# Side-chain edits at a minibinder interface with bacterial glutaredoxin

The binder covered a glutaredoxin surface made up of a serine-rich loop, neighboring loops and strands, and helices bearing exposed hydrophobic side chains edged by charged ones. The starting design was a 94-residue minibinder. All structures and binding outcomes here are computational predictions rather than experimental measurements.

Target sequence: MKVNVIGSHLCTDTLYALVKLKDKKIEVEFEDISSSFPSLKAFLKARENNPIYNNVKKNGGIGIPFFTLEDGTRTFELDEVLKKIMED

Starting binder sequence: SSEAKRELRSLFRAGDVEGLKELFSDYGMDLDPSEVKTIILIYSNLSDKDGYVEFLHREMYNGASDSEDEFSEEEKEKARSLVEKAIEAFERKN

The predicted pose of the binder on its target:
């Protein structure tokens, strides 16, 4: 199973998620918004324009880490990702 | 470069949206006020605030050439290496 993670190598929650996913022997794609300005800009545009961030913005959060699974699941919750991995 | 880094730290500490927007624009990093507010939020919530300032300072000089282009393959590989190093550092702490 492949999991895409959008986050920052400077973000503790992102690092924790990457460590937990590494232990599950799954393929992880990491998109680091703190790797370059184009990466940061792409994230900023997505956060502004994509409705999935509406609740995050309303609650004053950043919106990282953000997870996308091969089955189309999109979530901010690592526990949801880990549950799906274990169900397989 | 040293002066720009000190200015970044000062503007972040003050939460100065317009100051940051103007500073970034001088280096070709065009952001609207809402995007700058999000950058301030990121800065405020990261444990490594100095690392974030260093990242932005580096990009200000990189952005002088071509801030809107796609990453080169070299830049993508560099990002992967940084992630690997960050994971290793996190694991050592635990």
């Amino acid at each position: 199973m492949k999991v895409n993670v959008i986050g920052s190598h400077l973000c503790t929650d992102t690092l924790y998620a990457l460590v937990k996913l590494k232990d599950k022997k799954i393929e992880v794609e990491f998109e680091d918004i703190s790797s370059s300005f184009p990466s940061l800009k792409a994230f900023l545009k997505a956060r502004e324009n994509n409705p999935i961030y509406n609740n995050v913005k309303k609650n004053g959060g950043i919106g990282i880490p953000f997870f996308t699974l091969e089955d189309g699941t999109r979530t901010f919750e690592l526990d949801e990702v880990l549950k799906k991995i274990m169900e397989d | 470069s040293s002066e720009a880094k000190r200015e970044l730290r000062s503007l972040f500490r003050a939460g100065d949206v317009e100051g940051l927007k103007e500073l970034f624009s001088d280096y070709g990093m065009d952001l609207d006020p809402s995007e700058v507010k999000t950058i301030i939020l990121i800065y405020s919530n990261l444990s490594d605030k100095d690392g974030y300032v260093e990242f932005l300072h580096r990009e200000m000089y990189n952005g002088a050439s071509d801030s809107e282009d796609e990453f080169s393959e070299e830049e993508k590989e560099k990002a992967r290496s940084l992630v690997e190093k960050a994971i290793e550092a996190f694991e050592r702490k635990n």

Each step edited the working design, the best binder up to that point, and was compared with it. Edits were carried forward only where stated.

## Binder helices 4 and 5

Step 1 changed Glu59 to Val in helix 4, where the glutamate had touched target Ser36 and Phe37 and hydrogen-bonded to the Phe37 backbone. The variant ranked higher and became the working design. Valine kept only the Phe37 contact, while binder Tyr52, Phe55 and Ala79 gained contacts along target Ile33 to Ser35 and some others were lost. A small nonpolar group probably suited the phenyl ring and let the binder settle against the loop.

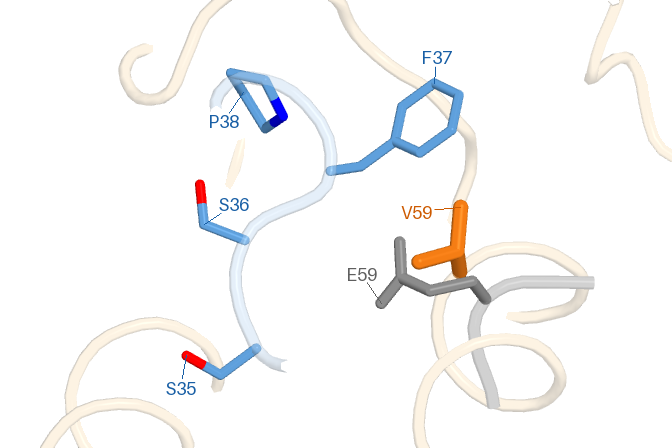
Glu59 to Val beside target Ser35 to Pro38, with the old side chain gray, the new one orange and target residues blue. The close-ups each come from a single predicted structure, whose polar contacts are dashed; only those that persist from model to model count as bonds in the text.

In step 2, Ala79 to Gln replaced a helix 5 residue resting against target Ser35. Predicted binding was essentially unchanged. Glutamine added a hydrogen bond to the Ser35 backbone, perhaps offset by the cost of ordering a long side chain.

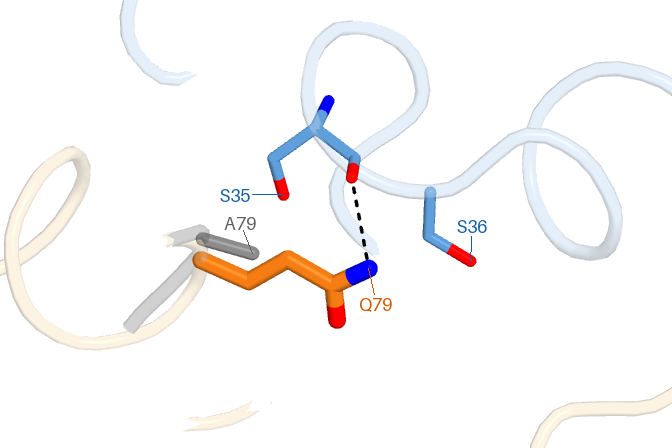
Ala79 to Gln with target Ser35 and Ser36.

Step 3, Lys93 to Arg, concerned a position without lasting target contact. The ranking held level. Arginine also stayed clear of the target and kept the same charge.

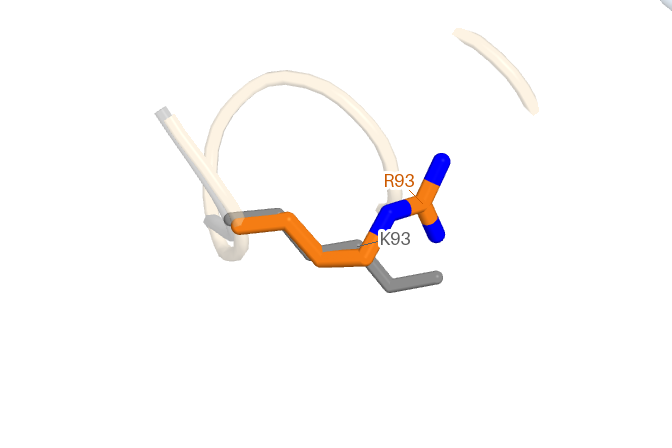
Lys93 to Arg, with no target residue near enough to draw.

Step 4 changed Phe55 to Leu, removing a helix 4 ring that lay across target Ile33 to Ser36 and Leu40. The calculation strongly disfavored it. Leucine reached only Ser34 and Ser35, suggesting that hydrophobicity could not substitute for the broad, flat ring.

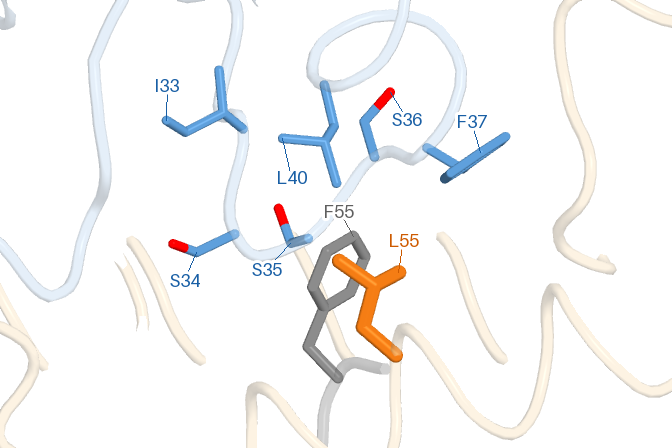
Phe55 to Leu with target Ile33 to Phe37 and Leu40.

Tyr52 to Phe, in step 5, took the hydroxyl from a ring touching target Leu10 and Ser34. The variant ranked about the same. Phenylalanine only grazed these residues, but binder Ser47 gained a hydrogen bond to the Leu10 backbone, which may have compensated.

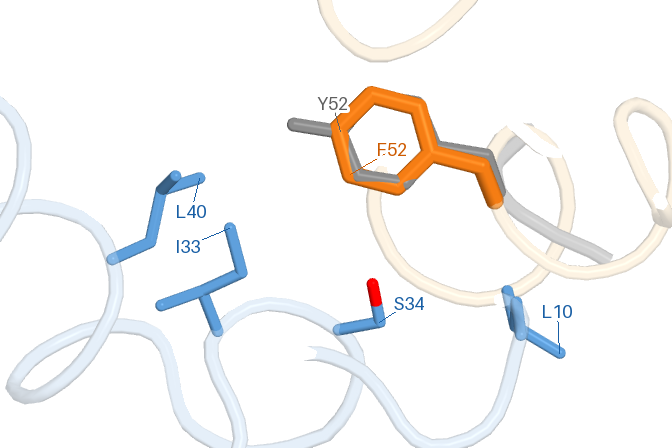
Tyr52 to Phe with target Leu10, Ile33, Ser34 and Leu40.

Step 6 combined Arg58 to Leu with Glu91 to Asn. The arginine had brushed target Ser35, and the glutamate had touched target Val19 and formed a salt bridge with Lys22. The pair was a poorer predicted binder. Leu58 made no lasting contact, Asn91 kept only Val19, and binder Phe55 lost target Ile33. Either edit could have been responsible.

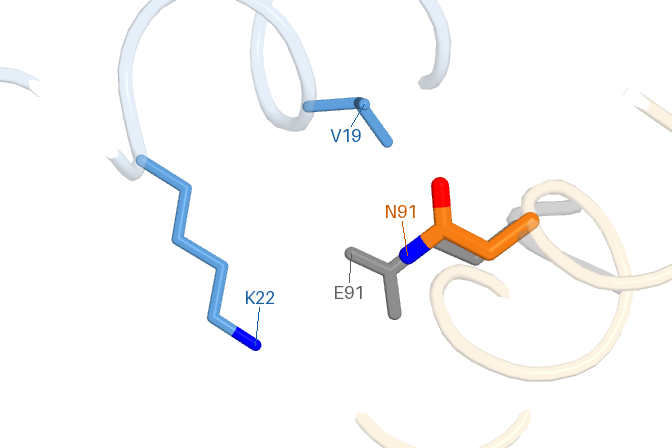
Glu91 to Asn with target Val19 and Lys22.

## Binder helix 3 and the other hydrophobic contacts

Step 7 changed Ile42 to Ala in helix 3, at a side chain seated against target Ile62. This was predicted to weaken binding greatly. Alanine scarcely reached Ile62, and binder Asn45 lost it too. New hydrogen bonds to the target Leu10 backbone apparently could not make up for the lost nonpolar packing.

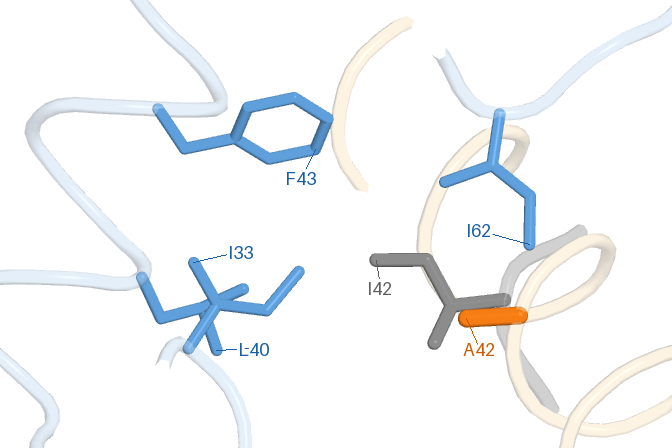
Ile42 to Ala with target Ile33, Leu40, Phe43 and Ile62.

Step 8 paired Ile39 to Tyr, at a contact with target Leu44, and Phe55 to Asn, at the ring covering the serine loop. The variant ranked far lower. It could not be placed reliably on the target, so its contacts were unknown. Losing the ring was a plausible cause given step 4, although the bulky tyrosine may have contributed.

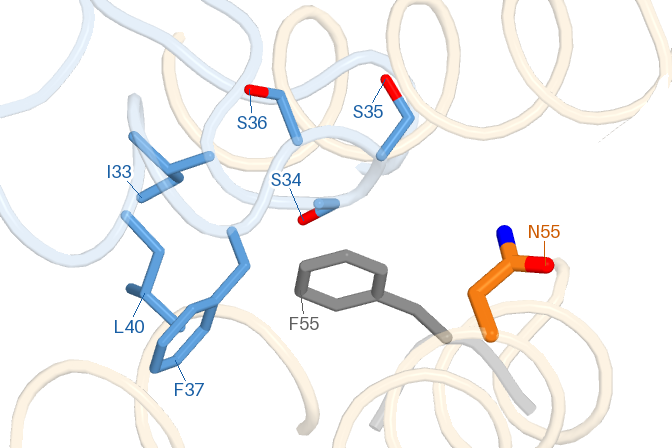
Phe55 to Asn, overlaid on the earlier design's pose, with target Ile33 to Phe37 and Leu40.

In step 9, Phe90 to Val shortened a helix 5 side chain spanning target Leu15, Tyr16 and Val19. The edit was disfavored by the calculation. Valine retained Leu15 and Val19 but lost Tyr16, probably leaving this hydrophobic helix face less well covered.

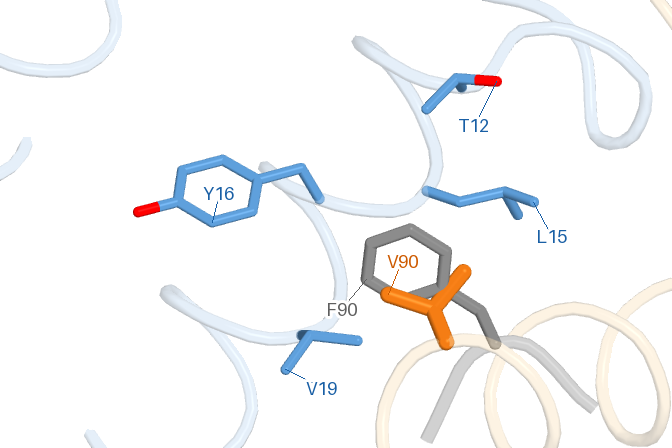
Phe90 to Val with target Thr12, Leu15, Tyr16 and Val19.

Step 10 reverted Val59 to Glu, next to target Phe37, and changed Ala86 to Ile, next to target His9 and Leu15. The result ranked lower. Ile86 kept the same partners, while Glu59 recovered its backbone hydrogen bond and the loop contacts gained in step 1 disappeared. That reversal pointed to the glutamate, though the isoleucine's share was not isolated.

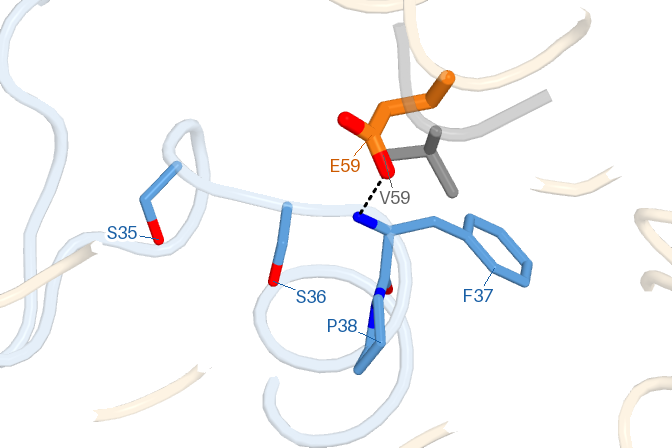
Val59 to Glu with target Ser35 to Pro38.

## The binder loop before helix 5 and the adjoining helices

Step 11 joined Asp66 to Asn with Ala79 to Ser. The aspartate had lightly touched target Phe37, Pro38 and Lys41, and the alanine had lain against target Ser35. This better predicted binder became the working design. Ser79 hydrogen-bonded to the Ser35 backbone, Asn66 made no lasting contact, and binder Asp69 gained Phe37 and a salt bridge with Lys41. A compact hydrogen-bond donor or a rearranged loop could have helped, but the edits were not tested separately.

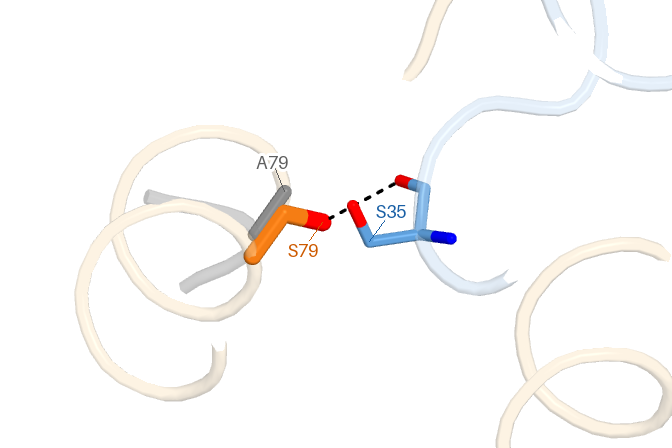
Ala79 to Ser with target Ser35.

Step 12 changed Phe55 to Tyr, over target Ile33 to Ser36, and Ala86 to Val, against target His9 and Leu15. The calculation disfavored the pair by a wide margin. Val86 kept its partners. Tyr55 hydrogen-bonded to the Ser36 and Phe37 backbone but lost Ile33, and the binder's Asp69 salt bridge vanished. The hydroxyl may have displaced the ring, although crowding by valine could not be excluded.

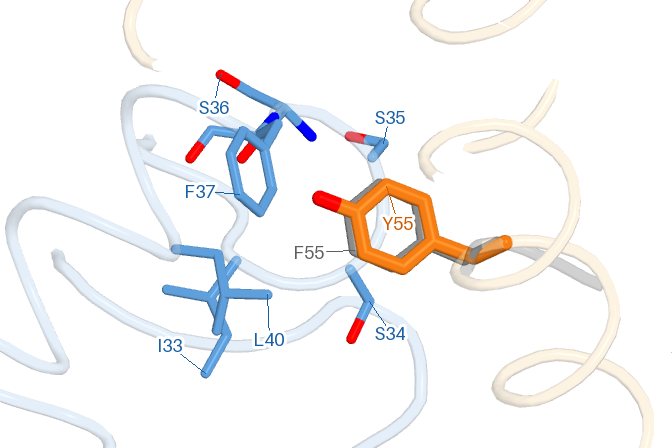
Phe55 to Tyr with target Ile33 to Phe37 and Leu40.

Ser65 to Gly, in step 13, altered a loop residue that had no persistent target partner. The calculation was indifferent to it. Glycine likewise made no contact, and any added flexibility seemed to be tolerated.

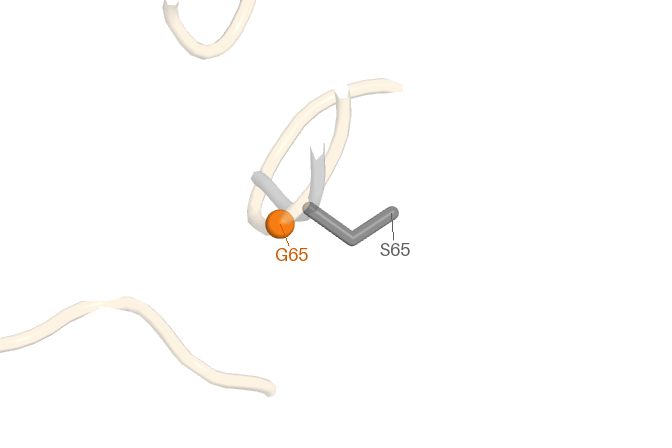
Ser65 to Gly, with no target residue close enough to show.

Step 14 changed Phe90 to Leu, again at the contact with target Leu15, Tyr16 and Val19. The variant was a much poorer predicted binder. Leucine held only Leu15, and binder Asp69 lost its contacts. Like valine, leucine missed Tyr16, suggesting that this face needed a ring's reach. Size alone did not explain the larger penalty for leucine.

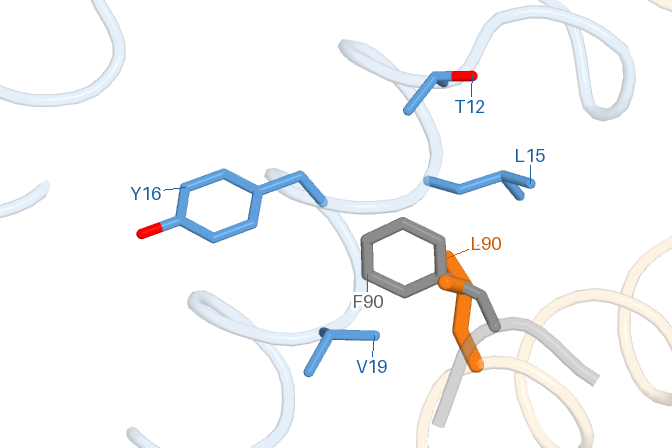
Phe90 to Leu with target Thr12, Leu15, Tyr16 and Val19.

## The charged rim and the aromatic contacts

Step 15 made two helix 3 edits: Ser34 to Arg, at a faint contact with target Glu48, and Ile42 to Val, against target Ile62. Together they were predicted to weaken binding. Arg34 formed a salt bridge with Glu48 and Val42 still touched Ile62, but binder Phe55 lost target Ile33. Reduced bulk at position 42 was a possible cause, in line with step 7, though neither edit was isolated.

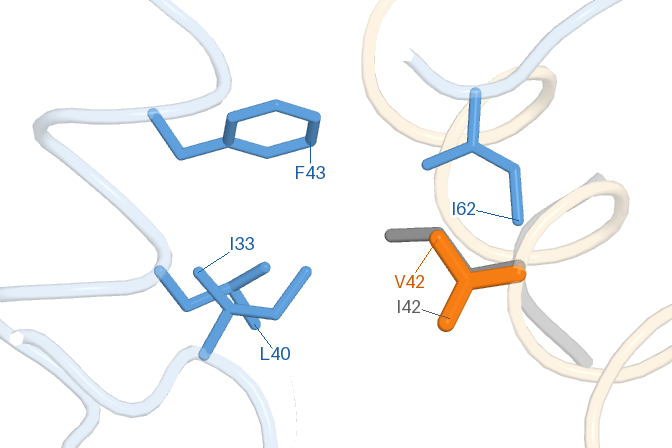
Ile42 to Val with target Ile33, Leu40, Phe43 and Ile62.

In step 16, Glu91 to Leu replaced the residue touching target Val19 and pairing with Lys22. The ranking hardly moved. Leucine kept Val19 without the salt bridge, implying that the charge pair was dispensable and unlikely by itself to explain step 6.

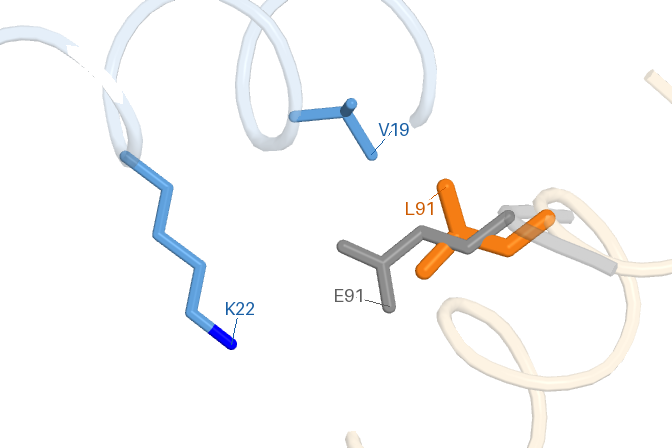
Glu91 to Leu with target Val19 and Lys22.

Step 17, Asp69 to Asn, neutralized a loop residue that touched target Phe37 and formed a salt bridge with Lys41. Predicted binding stayed about the same. Asparagine kept only Phe37, while binder Asp30 and Leu31 engaged Lys41 and may have made up the difference.

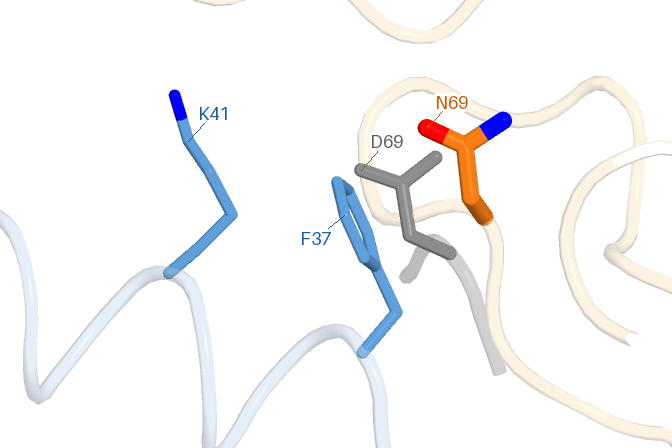
Asp69 to Asn with target Phe37 and Lys41.

Step 18 combined Leu56 to Glu in helix 4 with Glu70 to Phe in the loop, residues that had skimmed target Leu40 and Pro38, respectively. The variant ranked much lower. No dependable bound arrangement emerged, so contacts could not explain the result. A charge near Leu40, or disruption of the binder's own packing, was one possibility.

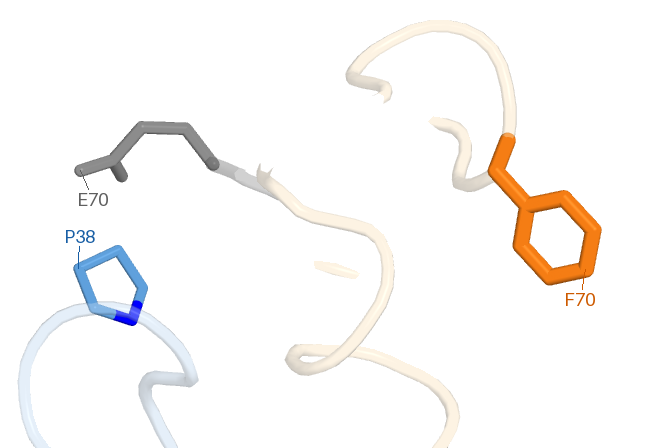
Glu70 to Phe, overlaid on the earlier design's pose, with target Pro38.

Step 19 changed Phe55 to Met, over target Ile33 to Ser36, and Phe90 to Trp, over target Leu15, Tyr16 and Val19. The combination was heavily disfavored by the calculation. Trp90 preserved the phenylalanine's contacts, whereas Met55 left the serine loop for target His9. This made position 55 the likelier cause, without establishing that tryptophan was harmless.

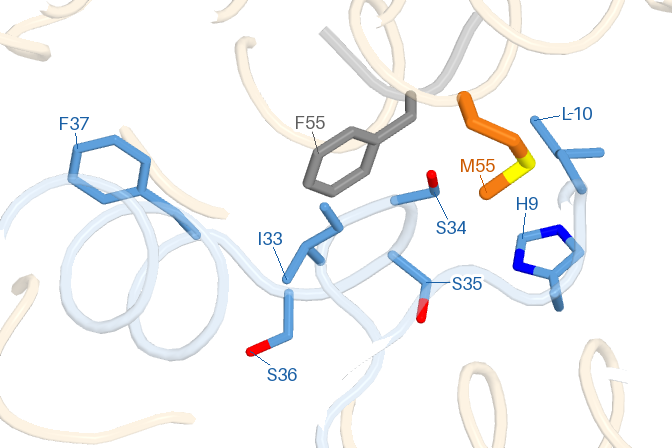
Phe55 to Met with target His9, Leu10 and Ile33 to Phe37.

## The complete interface

The best design overall came from step 11 and carried Glu59 to Val, Asp66 to Asn and Ala79 to Ser. It ranked far higher than the start, and its interface was predicted with confidence.

Final binder sequence: SSEAKRELRSLFRAGDVEGLKELFSDYGMDLDPSEVKTIILIYSNLSDKDGYVEFLHRVMYNGASNSEDEFSEEEKEKSRSLVEKAIEAFERKN

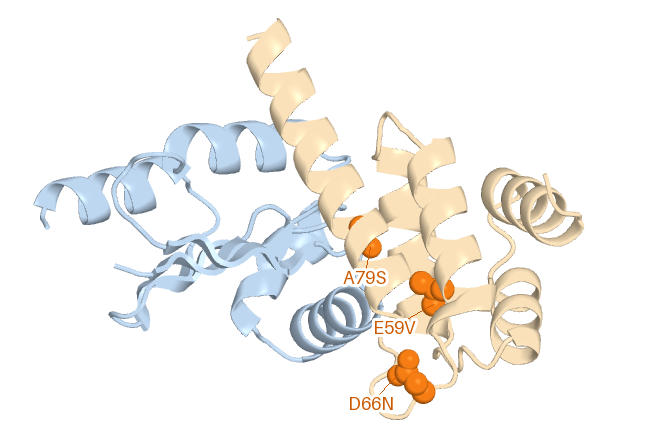
The final complex, with the target pale blue, the binder pale orange and side chains differing from the start as orange spheres.

The predictions favored a binder built around closely fitted hydrophobic side chains: Phe55 across target Ile33 to Ser36, Phe90 over target Leu15, Tyr16 and Val19, and Ile42 against target Ile62. Every variant altering one of these ranked lower, although several carried a second edit. Beside target Phe37, the calculation preferred valine to glutamate at position 59. Ser79, bonded to the target Ser35 backbone, was favored together with Asn66.

Salt bridges to target Lys22 and Lys41 appeared optional, and binder positions 65 and 93, away from the target, tolerated the edits tried. The predictions argued against shrinking the main hydrophobic side chains or trading their fit for extra polar bonds. They also advised caution with larger residues at position 86 and with the Glu56 and Phe70 combination, where the individual effects remained unresolved.